# Fitting a nanobody to NusB

How does a small binder hold a surface where oily and aromatic side chains lie among charged ones and loop backbone? Covering nonpolar groups releases water favorably, while covering polar groups costs them their water partners unless the binder supplies new ones. This is the problem posed by a site of helices and loops on NusB, a transcription antitermination factor from Erysipelothrix sp.

The target sequence is: MIRQNERENAMIYLYQMLVKAEAKIEDILGDDGLLSDDFSGVIDNVLENIRNYRTLLDQQLIDWTFERLGFIEQAILLLALAEQKVLDTPKSVIIDEAIILSKKFSDEDSYKLVNATLDKVIQ

The starting nanobody is: EVQLVESGGGLVQAGGSLGLSCSASGLTDSSYDMGWYRQAPGKQREFVARILKKGISFYADTVKGRFTISRDNAKNTVYLQMNSLKPEDTAVYYCSSVRTPEDEYWGQGTLVTVSS

The predicted pose of the binder on its target:
């Protein structure tokens, strides 16, 4: 039910919402990229709680604010927080998967910020 | 300073094709996503297509299947191939480059006119 591809698709959807692109999820993800009920719930949780998540992340970022992160990093962090709340995925799995996404979609060194931030904010 | 320069706009008959390009200068080695927006007279600017540095692309419903976005990372250039053009595609097309809210850049636009 929960798959690495589903996390990737959810992250891409959140990225599009953050950048304010007006594309439908099925147009972004295609037929094989549809989200499961679990990750559709994770997306809904992000959208409903985005302000609270930004505040939490801001508290853990020294000398930075969430809004100054790249949009890919923003999407990864929001997804990780929501997955923990909605699916109760173990911290180590959340962090490992977030690092994989960061290495695939962002700059080579961005995973260091992602790792450090999630290590602090996820219980 | 970052500059985005569009080219390739012009007048084209309905059903025709047109290729746009956008050259970026001043971008660092950051992961910048690039895209195209358009604004028709009297309308708000609307999303057309976006391509991530890693090559994943997205399209608005109104252009899917007709437009193709691509990029050449070595040249910091993004392209928009527009096929099967319709009069409603008439607009000023803007190139964009974005990584963070503080690093969002826009070109001056290039006019595409599709005659019926």
């Amino acid at each position: 039910m929960i798959r690495q591809n589903e996390r990737e698709n959810a992250m891409i959807y959140l990225y599009q919402m953050l950048v304010k692109a007006e594309a439908k999820i099925e147009d972004i993800l295609g037929d094989d990229g549809l989200l499961s009920d679990d990750f559709s719930g994770v997306i809904d949780n992000v959208l409903e709680n985005i302000r609270n998540y930004r505040t939490l992340l801001d508290q853990q970022l020294i000398d930075w604010t969430f809004e100054r992160l790249g949009f890919i990093e923003q999407a990864i962090l929001l997804l990780a927080l929501a997955e923990q709340k909605v699916l109760d995925t173990p911290k180590s799995v959340i962090i490992d998967e977030a690092i994989i996404l960061s290495k695939k979609f962002s700059d080579e060194d961005s995973y260091k910020l992602v790792n450090a931030t999630l290590d602090k904010v996820i219980q | 300073e970052v500059q985005l320069v569009e080219s390739g706009g012009g007048l084209v008959q309905a059903g025709g094709s047109l290729g746009l390009s956008c050259s970026a200068s001043g971008l660092t080695d950051s992961s910048y996503d690039m895209g195209w927006y358009r604004q028709a007279p009297g309308k708000q600017r609307e999303f057309v297509a976006r391509i991530l540095k890693k090559g994943i692309s997205f399209y608005a419903d109104t252009v899917k299947g007709r437009f193709t976005i691509s990029r050449d990372n070595a040249k910091n250039t993004v392209y928009l191939q527009m096929n099967s053009l319709k009069p409603e595609d008439t607009a000023v097309y803007y190139c964009s480059s974005v990584r963070t809210p503080e690093d969002e850049y826009w070109g001056q636009g290039t006019l595409v006119t599709v005659s019926s």

All structures and binding effects here are computed, not measured. Residues are numbered sequentially along each chain, without an antibody numbering scheme. Replacements are always in the binder, and each variant is compared with the parent sequence, the best design up to that point.

## K54A

What happens when K54 in CDR2, which only grazes target K103, K104 and S106, becomes alanine? Predicted affinity is about unchanged, and the parent sequence stays. A54 brushes K104, and binder K64 gains a salt bridge to target D31. The lysine apparently contributes little in this pose.

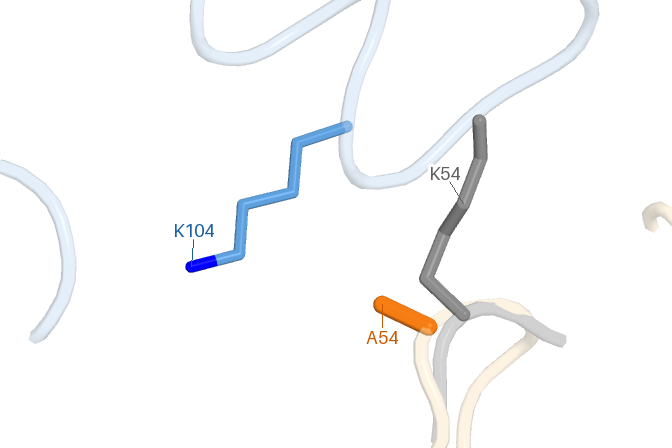
K54A near target K104, with the old side chain in gray (overlaid on the new pose), the new one in orange and the target in blue. In every panel, a dashed line is a polar contact in that particular model; the description keeps to bonds found in a majority of the models.

## S31H + F58N + E102Q

Binder F58 packs against target I12, while S31 and E102 lie just within reach of target D107 and R68, respectively. What if all three change? The variant is predicted to bind worse and is dropped. It has no reliable pose. Losing the nonpolar contact at 58 is a plausible cause, though the other replacements could contribute.

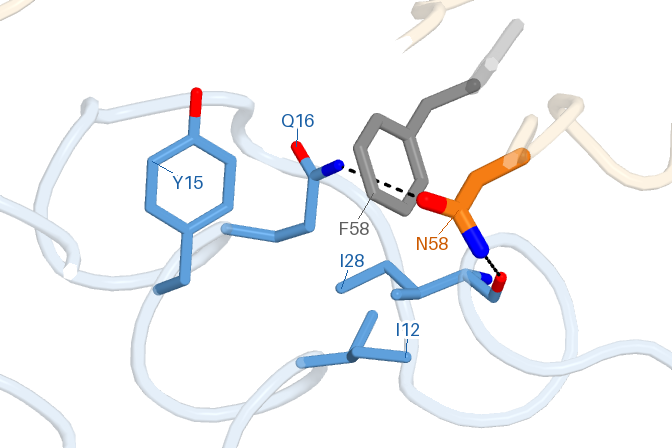
F58N with target I12, Y15, Q16 and I28.

## F58Q

How does glutamine alone do in place of the ring that rests on target I12? Predicted affinity decreases sharply, so F58 stays. The model cannot place this variant with confidence. A polar amide is probably a poor cover for the hydrocarbon side chain of I12.

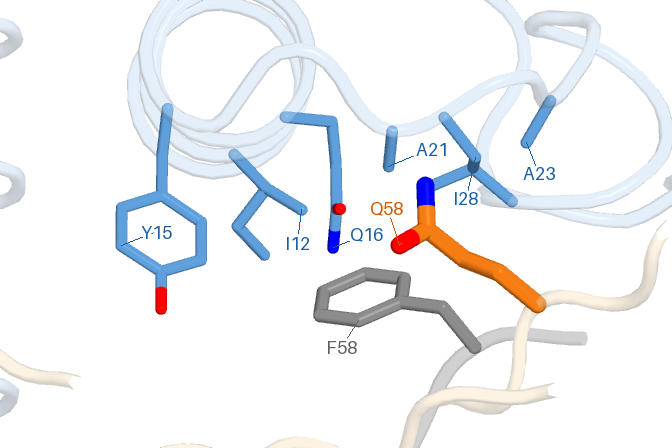
F58Q with nearby target residues, including I12, Y15, Q16 and I28.

## R50I + F58M + R99Q

Binder R50 lies against target Y15 and F58 against I12, while R99 makes a backbone hydrogen bond with F71 and a salt bridge with D107. What does replacing them together do? The variant comes out behind in the prediction and is set aside. Its pose is uncertain. Because two arginines disappear as well, this does not show whether methionine itself suits position 58.

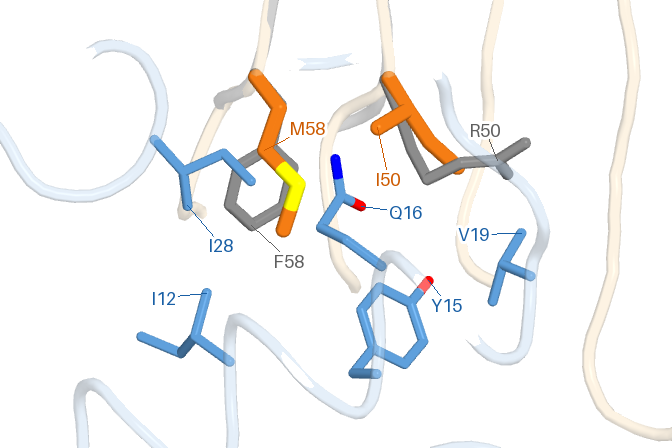
F58M and R50I overlaid on the earlier pose, with target I12, Y15, Q16, V19 and I28.

## F58H

What about another aromatic ring, histidine, where F58 meets target I12? The replacement is expected to hurt and is not kept. No dependable pose emerges. Histidine is smaller and more polar than phenylalanine, which suggests that a flat ring alone is insufficient here.

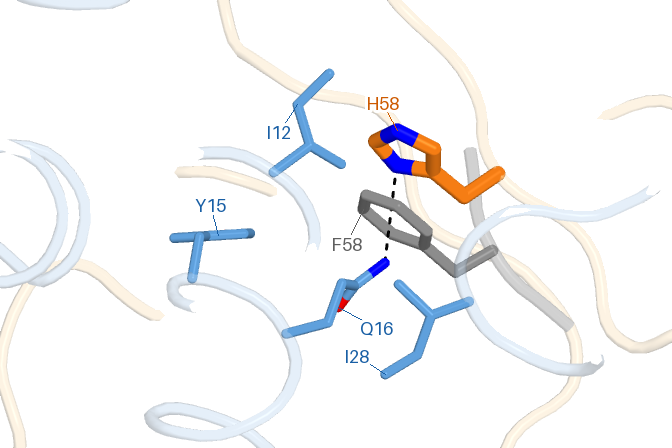
F58H with target I12, Y15, Q16 and I28.

## F58I + Y59D + V98I

Binder F58 touches target I12, V98 touches V19 and F71, and Y59 has no steady partner. How does this trio of replacements fare? It comes out level in the prediction, leaving the parent sequence in place. I58 packs against I12, Y15 and Q16, I98 keeps the valine's partners, and D59 makes no lasting contact. A branched hydrocarbon seems able to stand in for the ring at 58, at least in this combination.

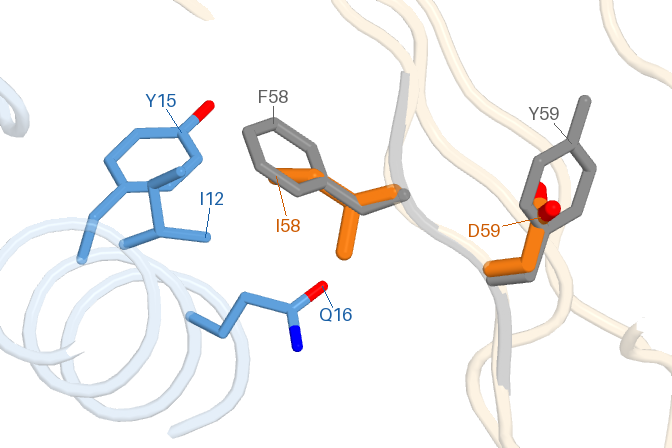
F58I and Y59D, with the old binder overlaid on the new pose and target I12, Y15 and Q16 drawn.

## L52Q

Binder L52 packs against the target's aromatic Y15 and F105. What does glutamine do there? Predicted affinity decreases, and the variant is discarded. It cannot be posed reliably. Glutamine is close to leucine in size, so its polarity is the likelier trouble beside these rings.

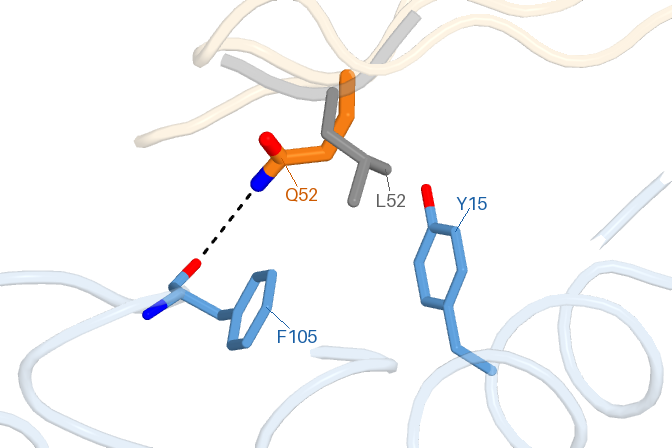
L52Q with target Y15 and F105.

## L52F

And if the same leucine, against target Y15 and F105, becomes phenylalanine? The variant is predicted to bind far better, and L52F enters the parent sequence. F52 keeps both partners and also reaches target I72. The larger ring probably fills this nonpolar patch more completely, consistent with glutamine's poor showing.

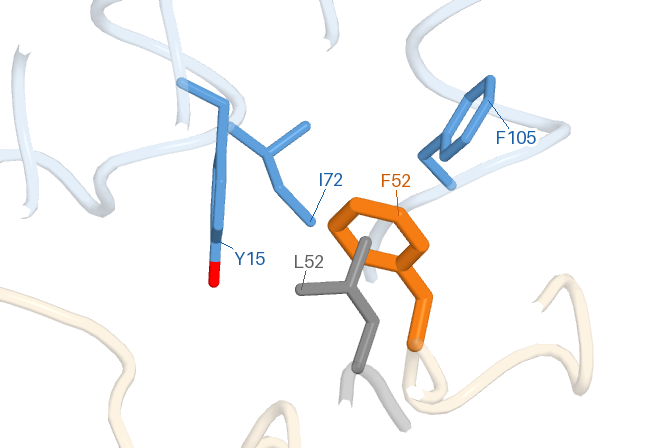
L52F with target Y15, I72 and F105.

## R99Y

In the current parent sequence, binder R99 holds target F71 through a backbone hydrogen bond, and its salt bridge is no longer evident. What does tyrosine do? It is expected to hurt binding, so R99 stays. Y99 preserves the bond and packs against target G70, while binder V98 regains contact with target V19. These contacts do not explain the decline.

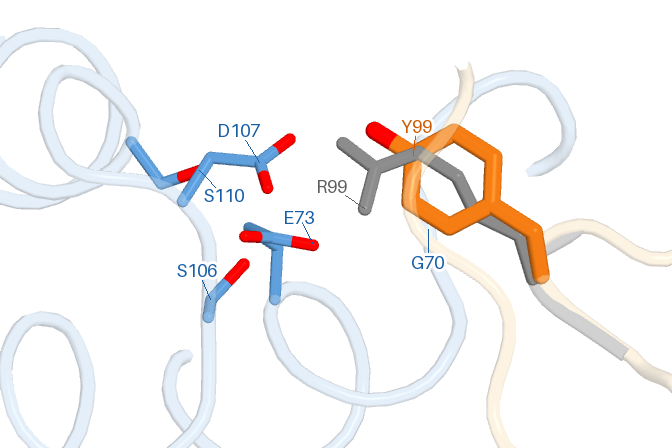
R99Y with target G70, E73, S106, D107 and S110.

## K54M + V98M + T100F

Binder K54 now hydrogen bonds to the backbone of target K103 and S106 and packs against F105. V98 rests on target F71, and T100 on L69 and G70. What follows from replacing all three? The variant falls far behind in the prediction and is dropped. Its placement is uncertain. Methionine cannot make the lysine's hydrogen bonds, and larger side chains may crowd CDR3, but these effects cannot be separated.

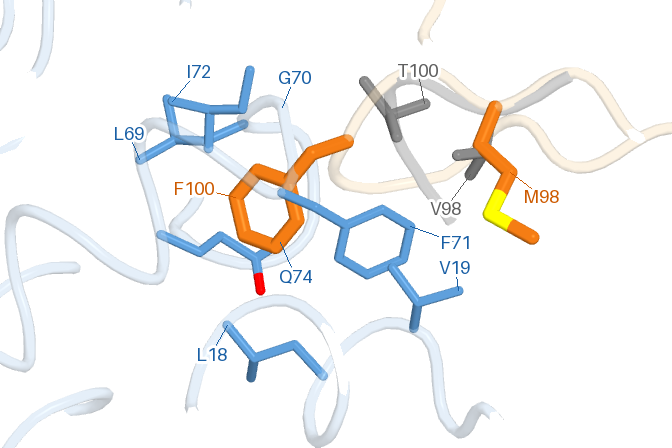
T100F and V98M overlaid on the earlier pose, with target residues including V19, L69, G70 and F71.

## K53S + K54A + T100G

Binder K53 forms a salt bridge with target D107, K54 bonds to the backbone nearby, and T100 lies on L69 and G70. What if all three shrink? The variant is predicted to bind worse and is not adopted. S53 only skims target F105 to D107, A54 keeps F105 but loses the hydrogen bonds, and G100 hardly reaches its neighbors. The combined loss probably matters. K54A was neutral earlier, but the lysine then made none of these bonds.

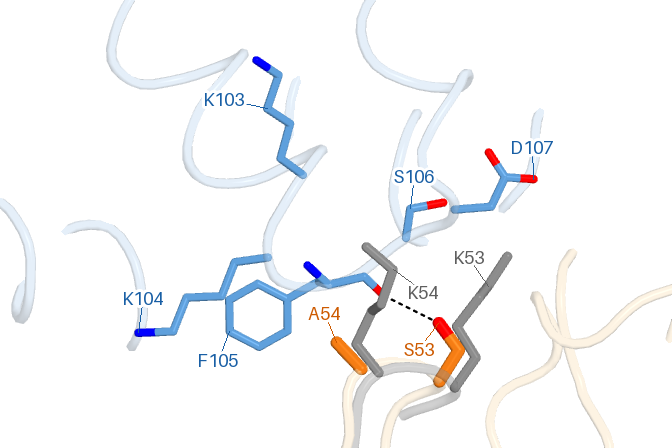
K54A and K53S with target K103 through D107.

## S57T

Binder S57 has no steady contact with the target. What does threonine do here? Predicted affinity increases, and S57T is carried forward. T57 has no steady contact either, so the interface offers no direct explanation. The branched side chain might favor the local backbone shape, but that is conjecture.

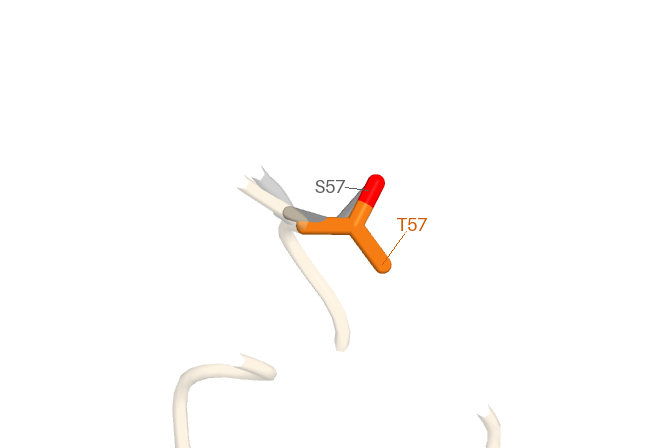
S57T, with no target residue close enough to draw.

## F58I + R99Y + T100N

Binder F58 now touches target I12 and I28, R99 bonds to the F71 backbone, and T100 packs against L69 and G70. How do these replacements behave together? The variant comes out ahead in the prediction, and all three join the parent sequence. I58 packs against target I12 and Q16, and Y99 adds G70 while keeping the backbone bond. N100 rests against target R68 and hydrogen bonds to its backbone.

That new bond is a plausible contributor, but no variant isolates it. Since R99Y alone was unfavorable, tyrosine either depends on its context or is carried by the other replacements.

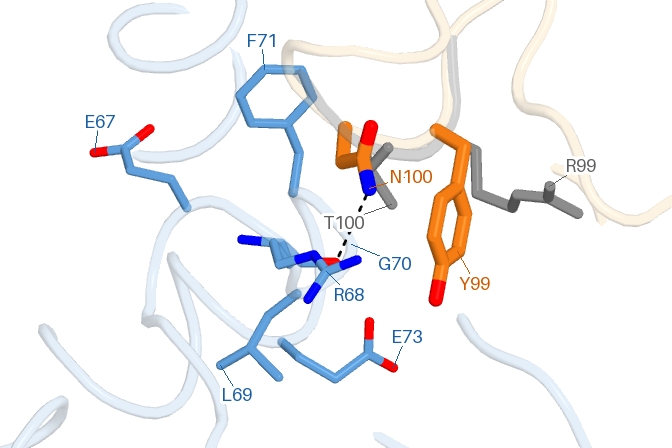
T100N and R99Y with target E67 through F71 and E73.

## K53I

Binder K53 packs against target S106 and pairs with D107. What happens with isoleucine? The predicted affinity hardly moves, and the lysine stays. I53 retains the packing without the salt bridge. The charge pair may be worth little, as is common when water competes for both partners.

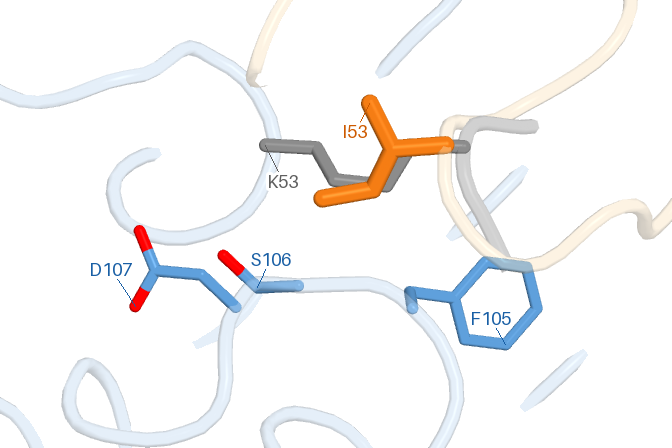
K53I with target F105, S106 and D107.

## I56P

How does proline compare with binder I56, which lies against target K104 and F105? The two come out about even in the prediction, so I56 remains. P56 keeps both contacts, and binder K54 adds one with target S106. Proline's nonpolar ring appears to provide similar cover.

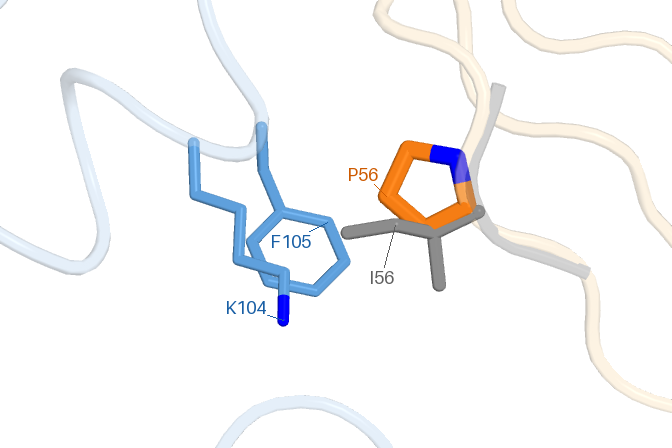
I56P with target K104 and F105.

## T28I

What does isoleucine do in place of binder T28, a CDR1 residue with no steady target partner? It is expected neither to help nor to hurt and is not kept. Binder I28 also makes no lasting contact, which probably explains the indifference. Elsewhere, binder W106 picks up target A21 without evident benefit.

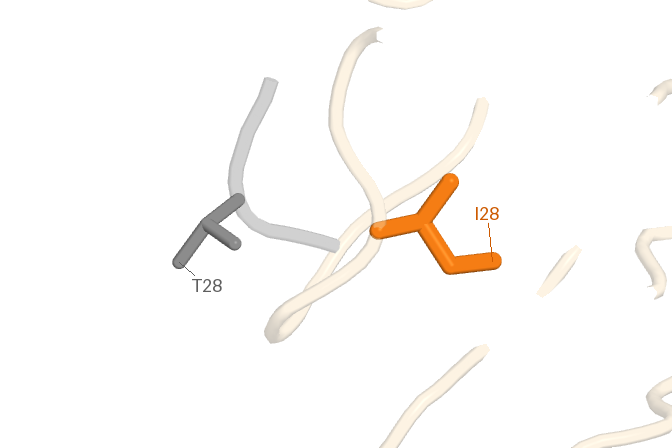
T28I, with the old binder overlaid on the new pose and no target residue close enough to draw.

## Y59H

Binder Y59 only brushes target D27 and I28. What changes with histidine? The variant is predicted to bind about as well, and the parent sequence stands. H59 makes the same glancing contacts, suggesting that this side chain bears little of the interface.

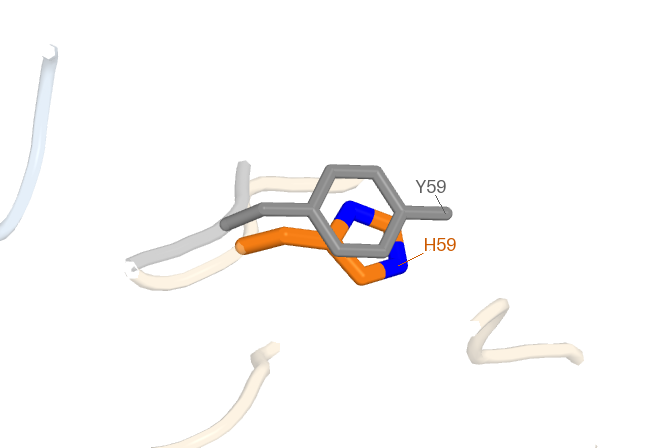
Y59H, with no target residue close enough to draw.

## I58G

What happens when binder I58, packed against target I12 and Q16, becomes glycine? Predicted affinity decreases, so isoleucine is retained. G58 has no steady contact, and binder K54 loses its packing against target K104. Binder Y37 gains a hydrogen bond to target Q16 and V98 touches V19, but these apparently cannot offset the missing nonpolar side chain.

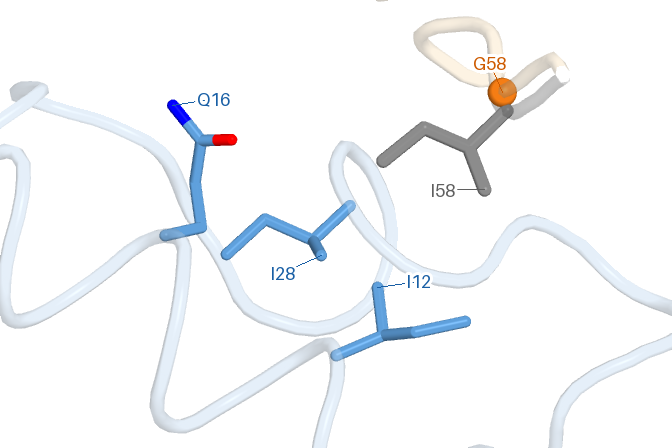
I58G with target I12, Q16 and I28.

## What does NusB want from a binder?

The best design carries L52F + S57T + F58I + R99Y + T100N. It has a confidently modelled interface and is predicted to bind far better than the starting nanobody.

Its sequence is: EVQLVESGGGLVQAGGSLGLSCSASGLTDSSYDMGWYRQAPGKQREFVARIFKKGITIYADTVKGRFTISRDNAKNTVYLQMNSLKPEDTAVYYCSSVYNPEDEYWGQGTLVTVSS

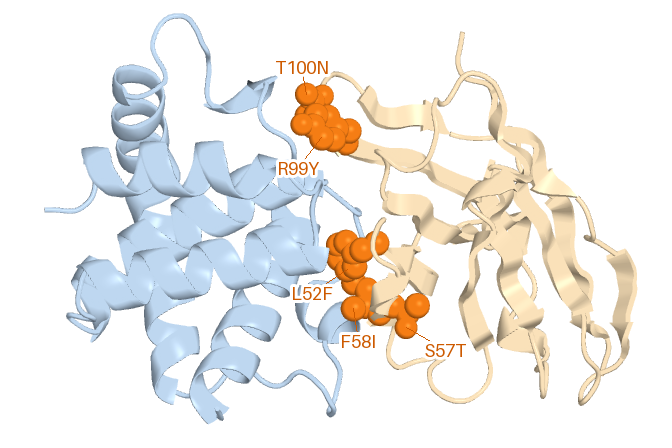
The final complex, with the target in pale blue, the binder in pale orange and side chains that differ from the start as orange spheres.

The predictions most clearly favor nonpolar cover from CDR2. Binder position 52 does best with phenylalanine against target Y15, I72 and F105, and position 58 with isoleucine or phenylalanine against I12. Position 56 accepts isoleucine or proline beside K104 and F105.

Around this core, the favored design uses hydrogen bonds: binder D33 to target Y15, R50 to Q16, K54 to the K103 backbone and N100 to the R68 backbone. The main chains of binder Y99 and D61 pair with those of target F71 and D27, while binder V98 and P101 pack against F71. These contacts describe the model, and their individual worth is untested. The K53 salt bridge appears optional, binder positions 28 and 59 seem tolerant, and threonine is favored at 57 for reasons the contacts leave open.

The predictions argue against polar side chains at 52 or 58 and against leaving 58 without a side chain. They also disfavor shrinking 53, 54 and 100 together, or placing large nonpolar residues at 54, 98 and 100 all at once.